# Side-chain changes in an antibody Fv against a DUF4351 domain-containing protein

The starting design was an antibody Fv whose heavy chain (HC) and light chain (LC) sat against a largely helical surface of a DUF4351 domain-containing protein from Halanaerobium saccharolyticum.

Target: MREEGKLAGKKEGIREGFLDGRKEGKKEELIETIVRLTTKKLEINSLSPKLEEKLDNTELRTLKIIRDNLLTIESLEDLEEYLN

Starting design: VH: EVQLQESGPSLVKPSQTLSLTCSVTGDSVTSRSWSWIRKFPGNKLEYMGYISSSGDTLYHPSLKSRISITRDTSKNQHYLQLSSVTTEDTATYYCANRSLQYWGEGTLVTVSA VL: DIVLTQSPATLSVTPGDSVSLSCRASQSISELLHWYQQKSHESPRLLIKYSGLLLSGIPSRFSGSGSGTDFTLSINSVETEDFGMYFCQQSFQKLRTFGGGTKLEIK

Computed backbone of the complex, before any changes:
């Protein structure tokens, strides 16, 4: 019942929005996947902080569209077109 | 918020070069790709091309020999040049970002002797 | 080039009617289809991106659907402010293309 040892580091007031946390975790994992696959495909080490911020502000539906069309992404400009 | 404004002549003579400026506010001209679109009489839209954040360009194949899209980072502007114009180039010209979410107000250019 | 065919060319309706506008692509474009409204003497206004994502500030009476080659823009209970031109646009290719448009006009 106490999960404190399992969930290191996230304890100020404990998770009140468990459902919100689950959606954010799903979005965060999708963003990490997009970053990993894009950087590998484009043969670069990382995305810029600005571009990662844009991904963080991108809606989940759009992130899924990016994932489903990764094969057509041949440049950072192709990725940026999806972003705000 | 990104805002775009076209400027340039409203009348150009056949065989001359059409030159338009897009002024960008709310973002850096090098932070995004920027597009030009035109609307012909009869409500047909044509995507003309873009300049990327890295300065690479893509142009509509039918315009490739006549079009140039460039930018000036110190003025935060990008430009359209279309050479050897004819009356068929009469249109309203828009600048926009690459995803075509942010559009300028458009400028009507008439090509006439 | 990817050709987008919009139909009908003109829709004449009375305010309060519900309508659907069609856009058909000459090849599959996934969900990379976007809808614009353009009123006289105004710039195109993006309504829906990626087939069904309604942009912030657009009335909820607008909706979009479709994937692959067949796409629909629906307006539930047309209001007088909705009259104007509607265009679809694809972003599957770097060379963007637009449909020929549908004019929504008052009957």

Numbering runs sequentially along each chain, and residues without an HC or LC label belong to the target. On an acidic stretch, HC S53 hydrogen-bonded to E77, while salt bridges joined HC R98 to D78 and E81, LC K94 to D78, and LC R96 to E81. Nearby, LC Y50 lay against I65 and Y82 and made a backbone hydrogen bond with R61. LC E31, LC L32 and LC L53 rested against I65, N69 and R61, respectively.

All structures and binding outcomes were computed predictions, not measurements.

## Trial 1: HC S54Q and LC S30I

Were the binder to take on HC S54Q and LC S30I, the predicted result would be a large loss of binding. HC S54 had made no lasting contact, and LC S30 had only grazed N69. The variant could not be placed reliably, and those sparse contacts did not explain why. The starting sequence remained the working design.

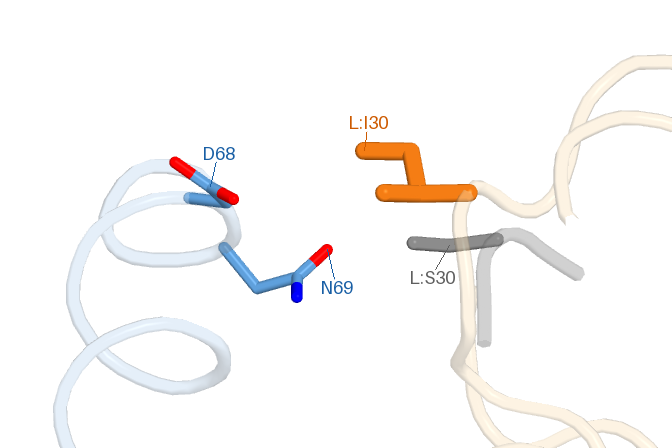
LC S30I beside D68 and N69, with the old side chain gray, the new one orange and target residues blue. Here and below, any dashes link polar atoms that lie close in one sampled model; some don't hold up in repeat predictions, and the text doesn't count them.

## Trial 2: HC R32S and LC E31G

What HC R32S with LC E31G produced was far weaker predicted binding. HC R32 had brushed N84, and LC E31 had leaned on I65. Glycine may have removed that packing or loosened CDR-L1, but no dependable complex emerged and neither change was isolated. Both were dropped.

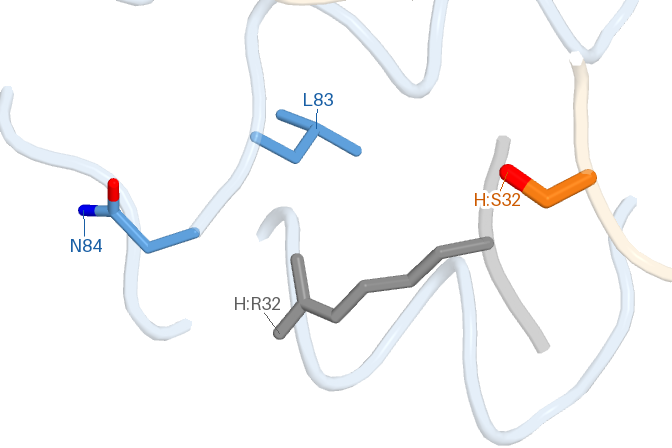
HC R32S with target L83 and N84.

## Trial 3: HC S99P

The predicted effect of HC S99P on affinity was beneficial. In CDR-H3, serine had scarcely reached E81, whereas proline settled against it. The ring may also have steadied the loop beside the salt-bridging HC R98. The change entered the working design.

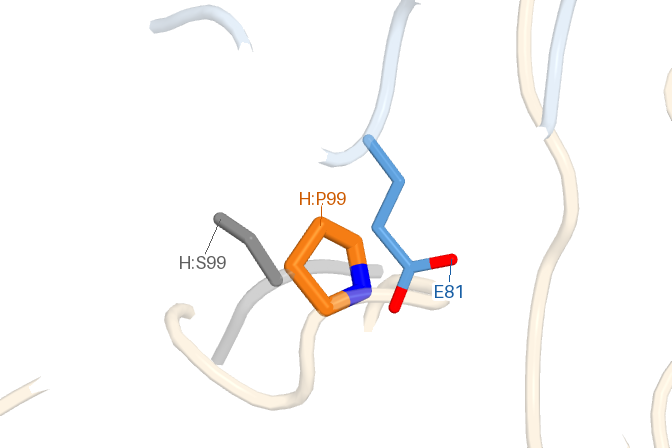
HC S99P with target E81.

## Trial 4: HC Y102F

Adding HC Y102F was expected to make binding essentially no different. Neither ring at this CDR-H3 position engaged the target consistently, suggesting that the hydroxyl contributed little. The working design kept tyrosine.

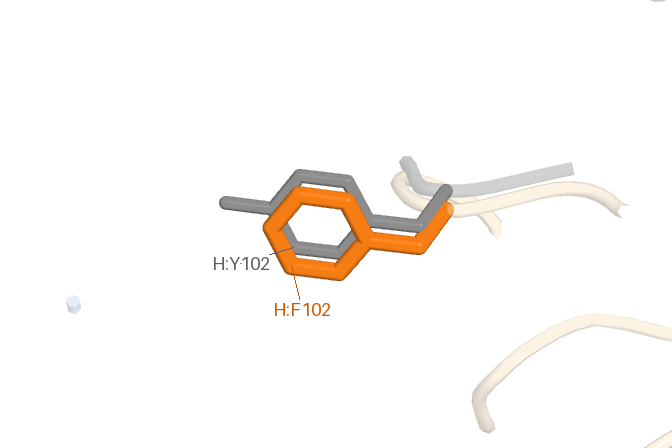
HC Y102F, with no target residue close enough to draw.

## Trial 5: HC R98Y and LC L32N/Y50F

Taking on HC R98Y and LC L32N/Y50F resulted in a large predicted loss of binding. HC R98 had paired with D78 and E81, LC L32 had lain against N69 and Y82, and LC Y50 had contacted R61, I65 and Y82. The variant's placement was uncertain. Lost positive charge and lost hydrophobic surface were both plausible causes, and the set was discarded.

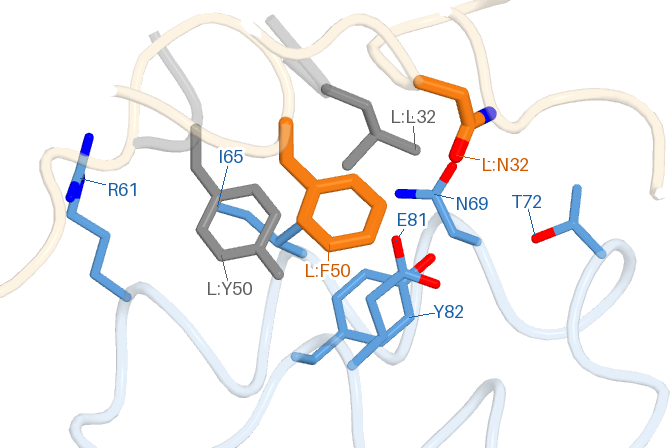
LC L32N/Y50F with target R61, I65, N69, T72, E81 and Y82.

## Trial 6: LC L53D/F92W/K94H

LC L53D/F92W/K94H produced roughly unaltered binding in the model. LC D53 formed a salt bridge with R61 and LC W92 met T72, both from positions previously in marginal contact. LC H94 traded lysine's salt bridges with E74 and D78 for packing against both and a hydrogen bond to D78. Gains and losses may have cancelled, and none of the changes was kept.

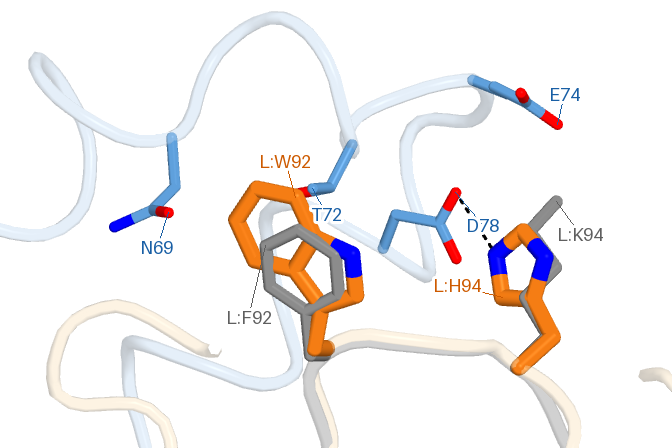
LC F92W/K94H with target N69, T72, E74 and D78.

## Trial 7: LC F92I

No appreciable effect on affinity was expected from LC F92I. Phenylalanine had skimmed N69, and isoleucine skimmed N69 and T72. This peripheral CDR-L3 position apparently did not need an aromatic ring. The working design was unchanged.

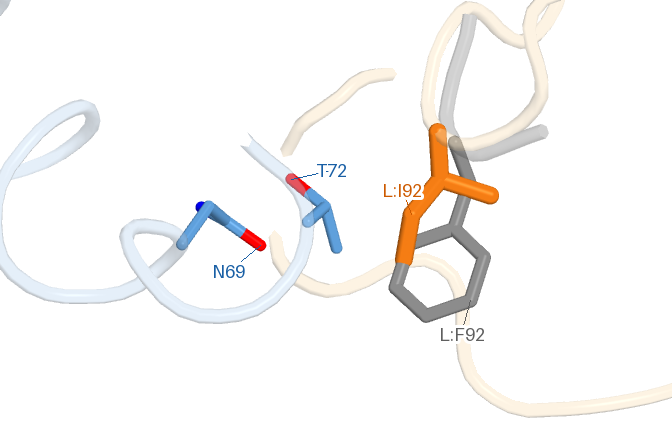
LC F92I with target N69 and T72.

## Trial 8: HC S53K and LC L53I/K94R

Adding HC S53K and LC L53I/K94R was predicted to make binding tighter. In CDR-H2, HC K53 kept the backbone hydrogen bond to E77, replaced serine's other hydrogen bond with packing, and reached E80 to form a salt bridge. Lysine's long, positively tipped chain suited these neighboring acids.

LC I53 fitted more closely against R61, and LC R94 preserved the bridges to E74 and D78. A like-charge approach between HC R32 and target K54 also disappeared. No change could be credited alone, and all three were carried forward.

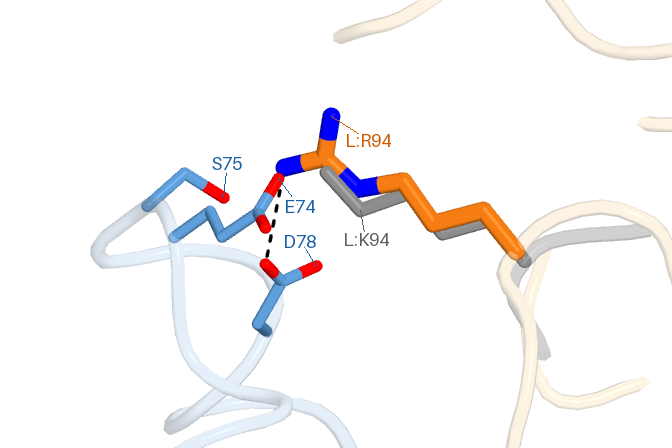
LC K94R with target E74, S75 and D78.

## Trial 9: HC K53G and LC R94G

Were the binder to adopt HC K53G and LC R94G, the computed result would be a large loss of binding. HC G53 retained only a faint contact with E77, and the pair's salt bridges to E80, E74 and D78 vanished. HC R32 again approached target K54. The rejected variant suggested that at least one of these basic side chains mattered greatly, although glycine's flexibility could have contributed.

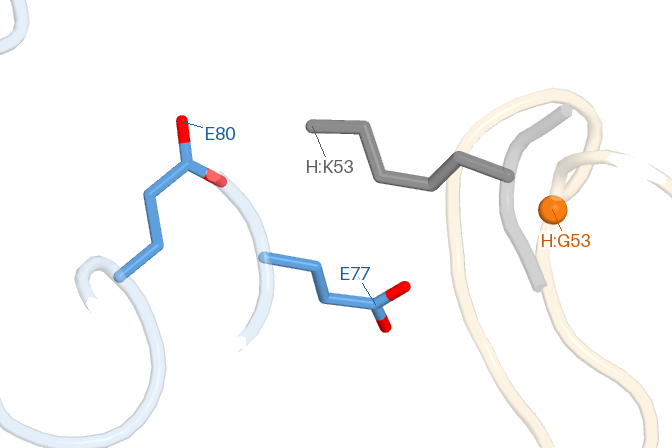
HC K53G with target E77 and E80.

## Trial 10: HC Q101S and LC L32V/G52Y

What HC Q101S with LC L32V/G52Y produced was weaker modelled binding. The shorter LC V32 hardly reached N69 and Y82, and HC S101 lost glutamine's slight contact with N84. LC Y52 gained packing against R61 and I65, but LC I53 lost its own against R61. The added ring apparently did not offset these losses, and the set was not retained.

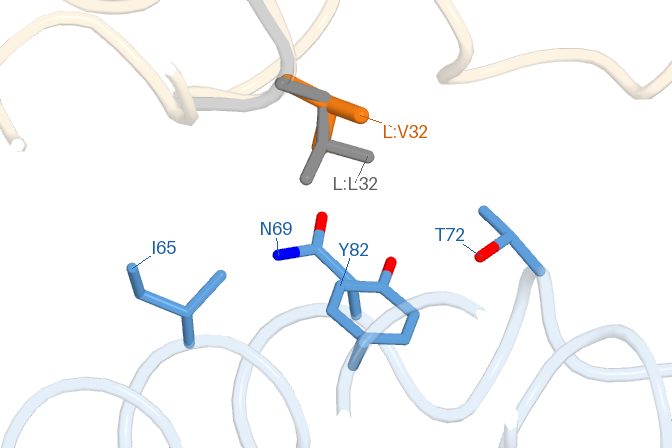
LC L32V with target I65, N69, T72 and Y82.

## Trial 11: LC Y50F/G52V

The computed effect of LC Y50F/G52V on affinity was detrimental. In CDR-L2, phenylalanine preserved the contacts with I65 and Y82, and valine increased contact with R61, so packing did not explain the decline. LC E31 came close to D68, a possible source of repulsion. Neither change was kept.

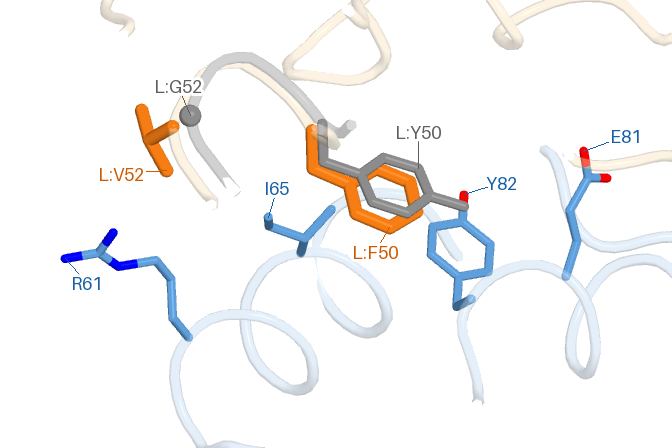
LC Y50F/G52V with target R61, I65, E81 and Y82.

## Trial 12: LC L32I/R94V

Adding LC L32I/R94V was expected to make binding much weaker. LC I32 still met N69 but lost Y82, perhaps because isoleucine branches closer to the backbone. The short, neutral LC V94 could not replace arginine's bridges to E74 and D78. Either loss could have dominated, and the pair was dropped.

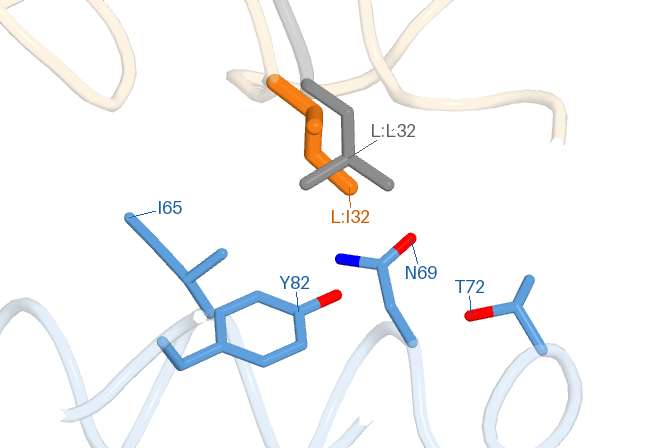
LC L32I with target I65, N69, T72 and Y82.

## Trial 13: LC Y50V/R96H

Taking on LC Y50V/R96H led to a large predicted loss of binding. No trustworthy arrangement was found, leaving the new contacts unknown. Valine lacked the ring that had covered I65 and Y82, while histidine, shorter and mostly neutral, was probably a poor substitute in the salt bridge to E81. The working design stood.

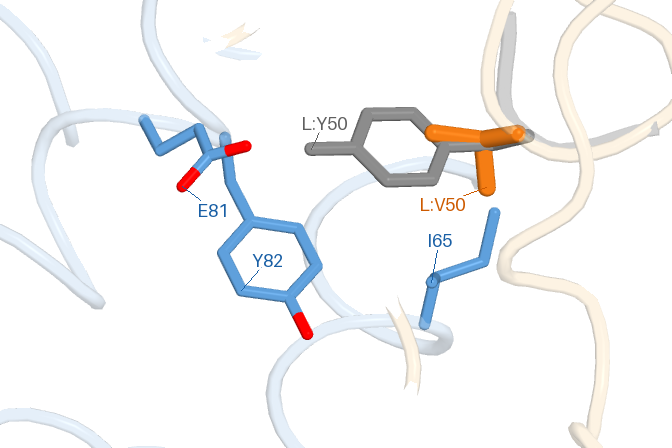
LC Y50V, laid onto the earlier design's pose, with target I65, E81 and Y82.

## Trial 14: HC S33T/S52H and LC G52K

HC S33T/S52H with LC G52K produced far weaker predicted binding. HC H52 gained packing and a hydrogen bond with E77, but HC T33 lost serine's hydrogen bonds to that residue, and HC K53 lost its hold there too. LC K52 found no stable partner. Added bulk may have disrupted the arrangement around E77, and all three changes were rejected.

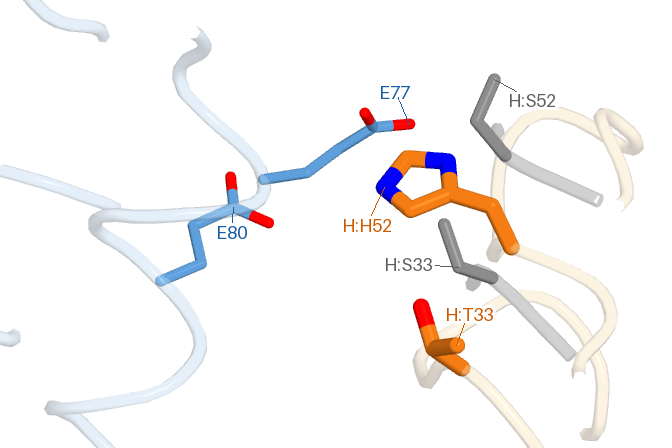
HC S33T/S52H with target E77 and E80.

## Trial 15: HC Y102F and LC R96K

The modelled effect of HC Y102F with LC R96K on affinity was beneficial. LC K96, in CDR-L3, kept the salt bridge to E81, and HC F102 remained off the interface. HC R98 gained packing against E81 as HC P99 lost it, and HC S33 lost its backbone hydrogen bond to E77.

Because HC Y102F alone had been neutral in an earlier background, lysine was the likelier contributor, though these mixed shifts offered no clear mechanism. Both changes joined the working design.

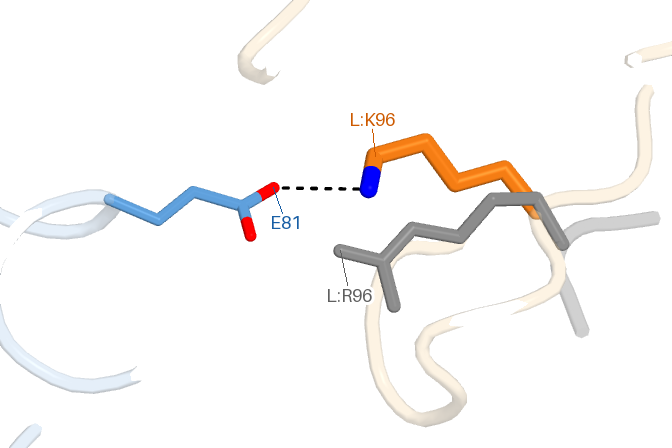
LC R96K with target E81.

## Trial 16: LC E31Q

Adding LC E31Q was predicted to leave binding about the same. Glutamine made less contact with I65, while LC G52 gained a backbone hydrogen bond to R61 and LC I53 met T62. The negative charge appeared dispensable, but the change was not adopted.

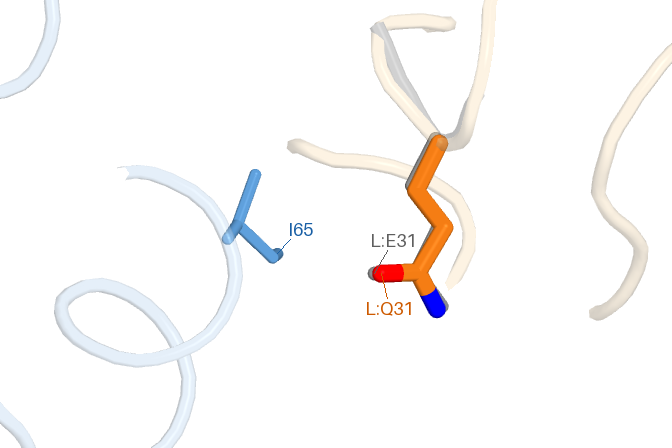
LC E31Q with target I65.

## Trial 17: HC R32Q

Were the binder to take on HC R32Q, little change in binding would be expected. Neither residue at this CDR-H1 position held a persistent target contact. Elsewhere, HC R98 and HC P99 gained packing against E77 and E81, respectively, while LC F92 lost its packing against T72. Arginine stayed.

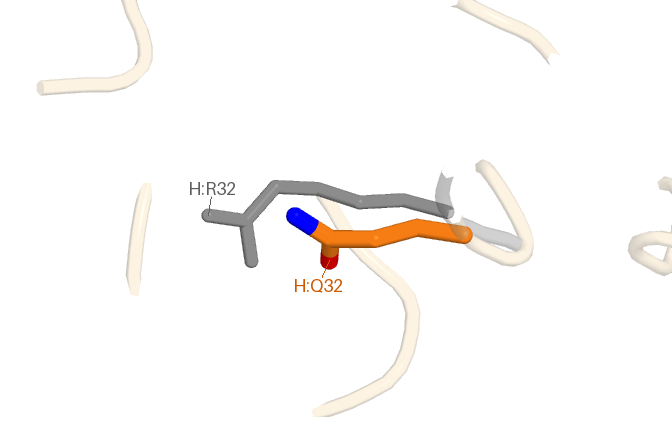
HC R32Q, with no target residue near enough to show.

## Trial 18: LC L32W

What LC L32W produced was far weaker predicted binding. Leucine had fitted against N69 and Y82, whereas the tryptophan variant could not be positioned with confidence. This isolated change suggested that the site could not accommodate so large a ring, and leucine was retained.

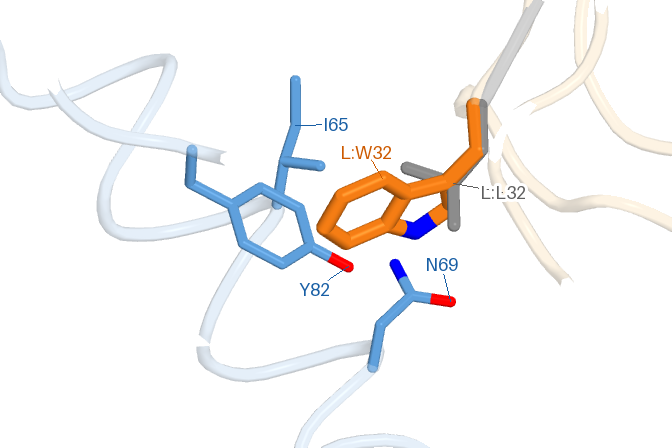
LC L32W, laid onto the earlier design's pose, with target I65, N69 and Y82.

## The final design

The best design came from trial 15 and carried HC S53K/S99P/Y102F and LC L53I/K94R/R96K. Its predicted binding was far better than that of the starting design, with moderate confidence in the modelled interface.

Final design: VH: EVQLQESGPSLVKPSQTLSLTCSVTGDSVTSRSWSWIRKFPGNKLEYMGYISKSGDTLYHPSLKSRISITRDTSKNQHYLQLSSVTTEDTATYYCANRPLQFWGEGTLVTVSA VL: DIVLTQSPATLSVTPGDSVSLSCRASQSISELLHWYQQKSHESPRLLIKYSGILLSGIPSRFSGSGSGTDFTLSINSVETEDFGMYFCQQSFQRLKTFGGGTKLEIK

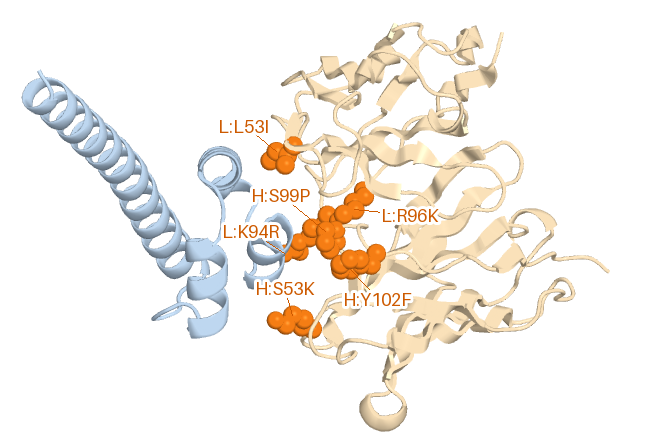
The whole final complex, with the target pale blue, the binder pale orange and side chains that differ from the start as orange spheres.

## What the predictions favored

The predictions favored long, positive side chains facing the acidic stretch: HC K53 at E77 and E80, HC R98 at D78 and E81, LC R94 at D78, and LC K96 at E81. Proline was preferred to serine at HC 99, and the small HC S33 supplied a hydrogen bond to E77.

On the neighboring surface, the favored design placed a medium-sized hydrophobic residue, LC L32, against N69 and Y82, an aromatic LC Y50 against I65 and Y82, and LC I53 against R61. LC 31, LC 92, HC 32 and HC 102 tolerated the single changes tried.

The predictions argued against stripping the basic side chains, crowding E77, enlarging LC G52, or replacing LC L32 or LC Y50. Of these cautions, only the one against tryptophan at LC 32 rested on an isolated change.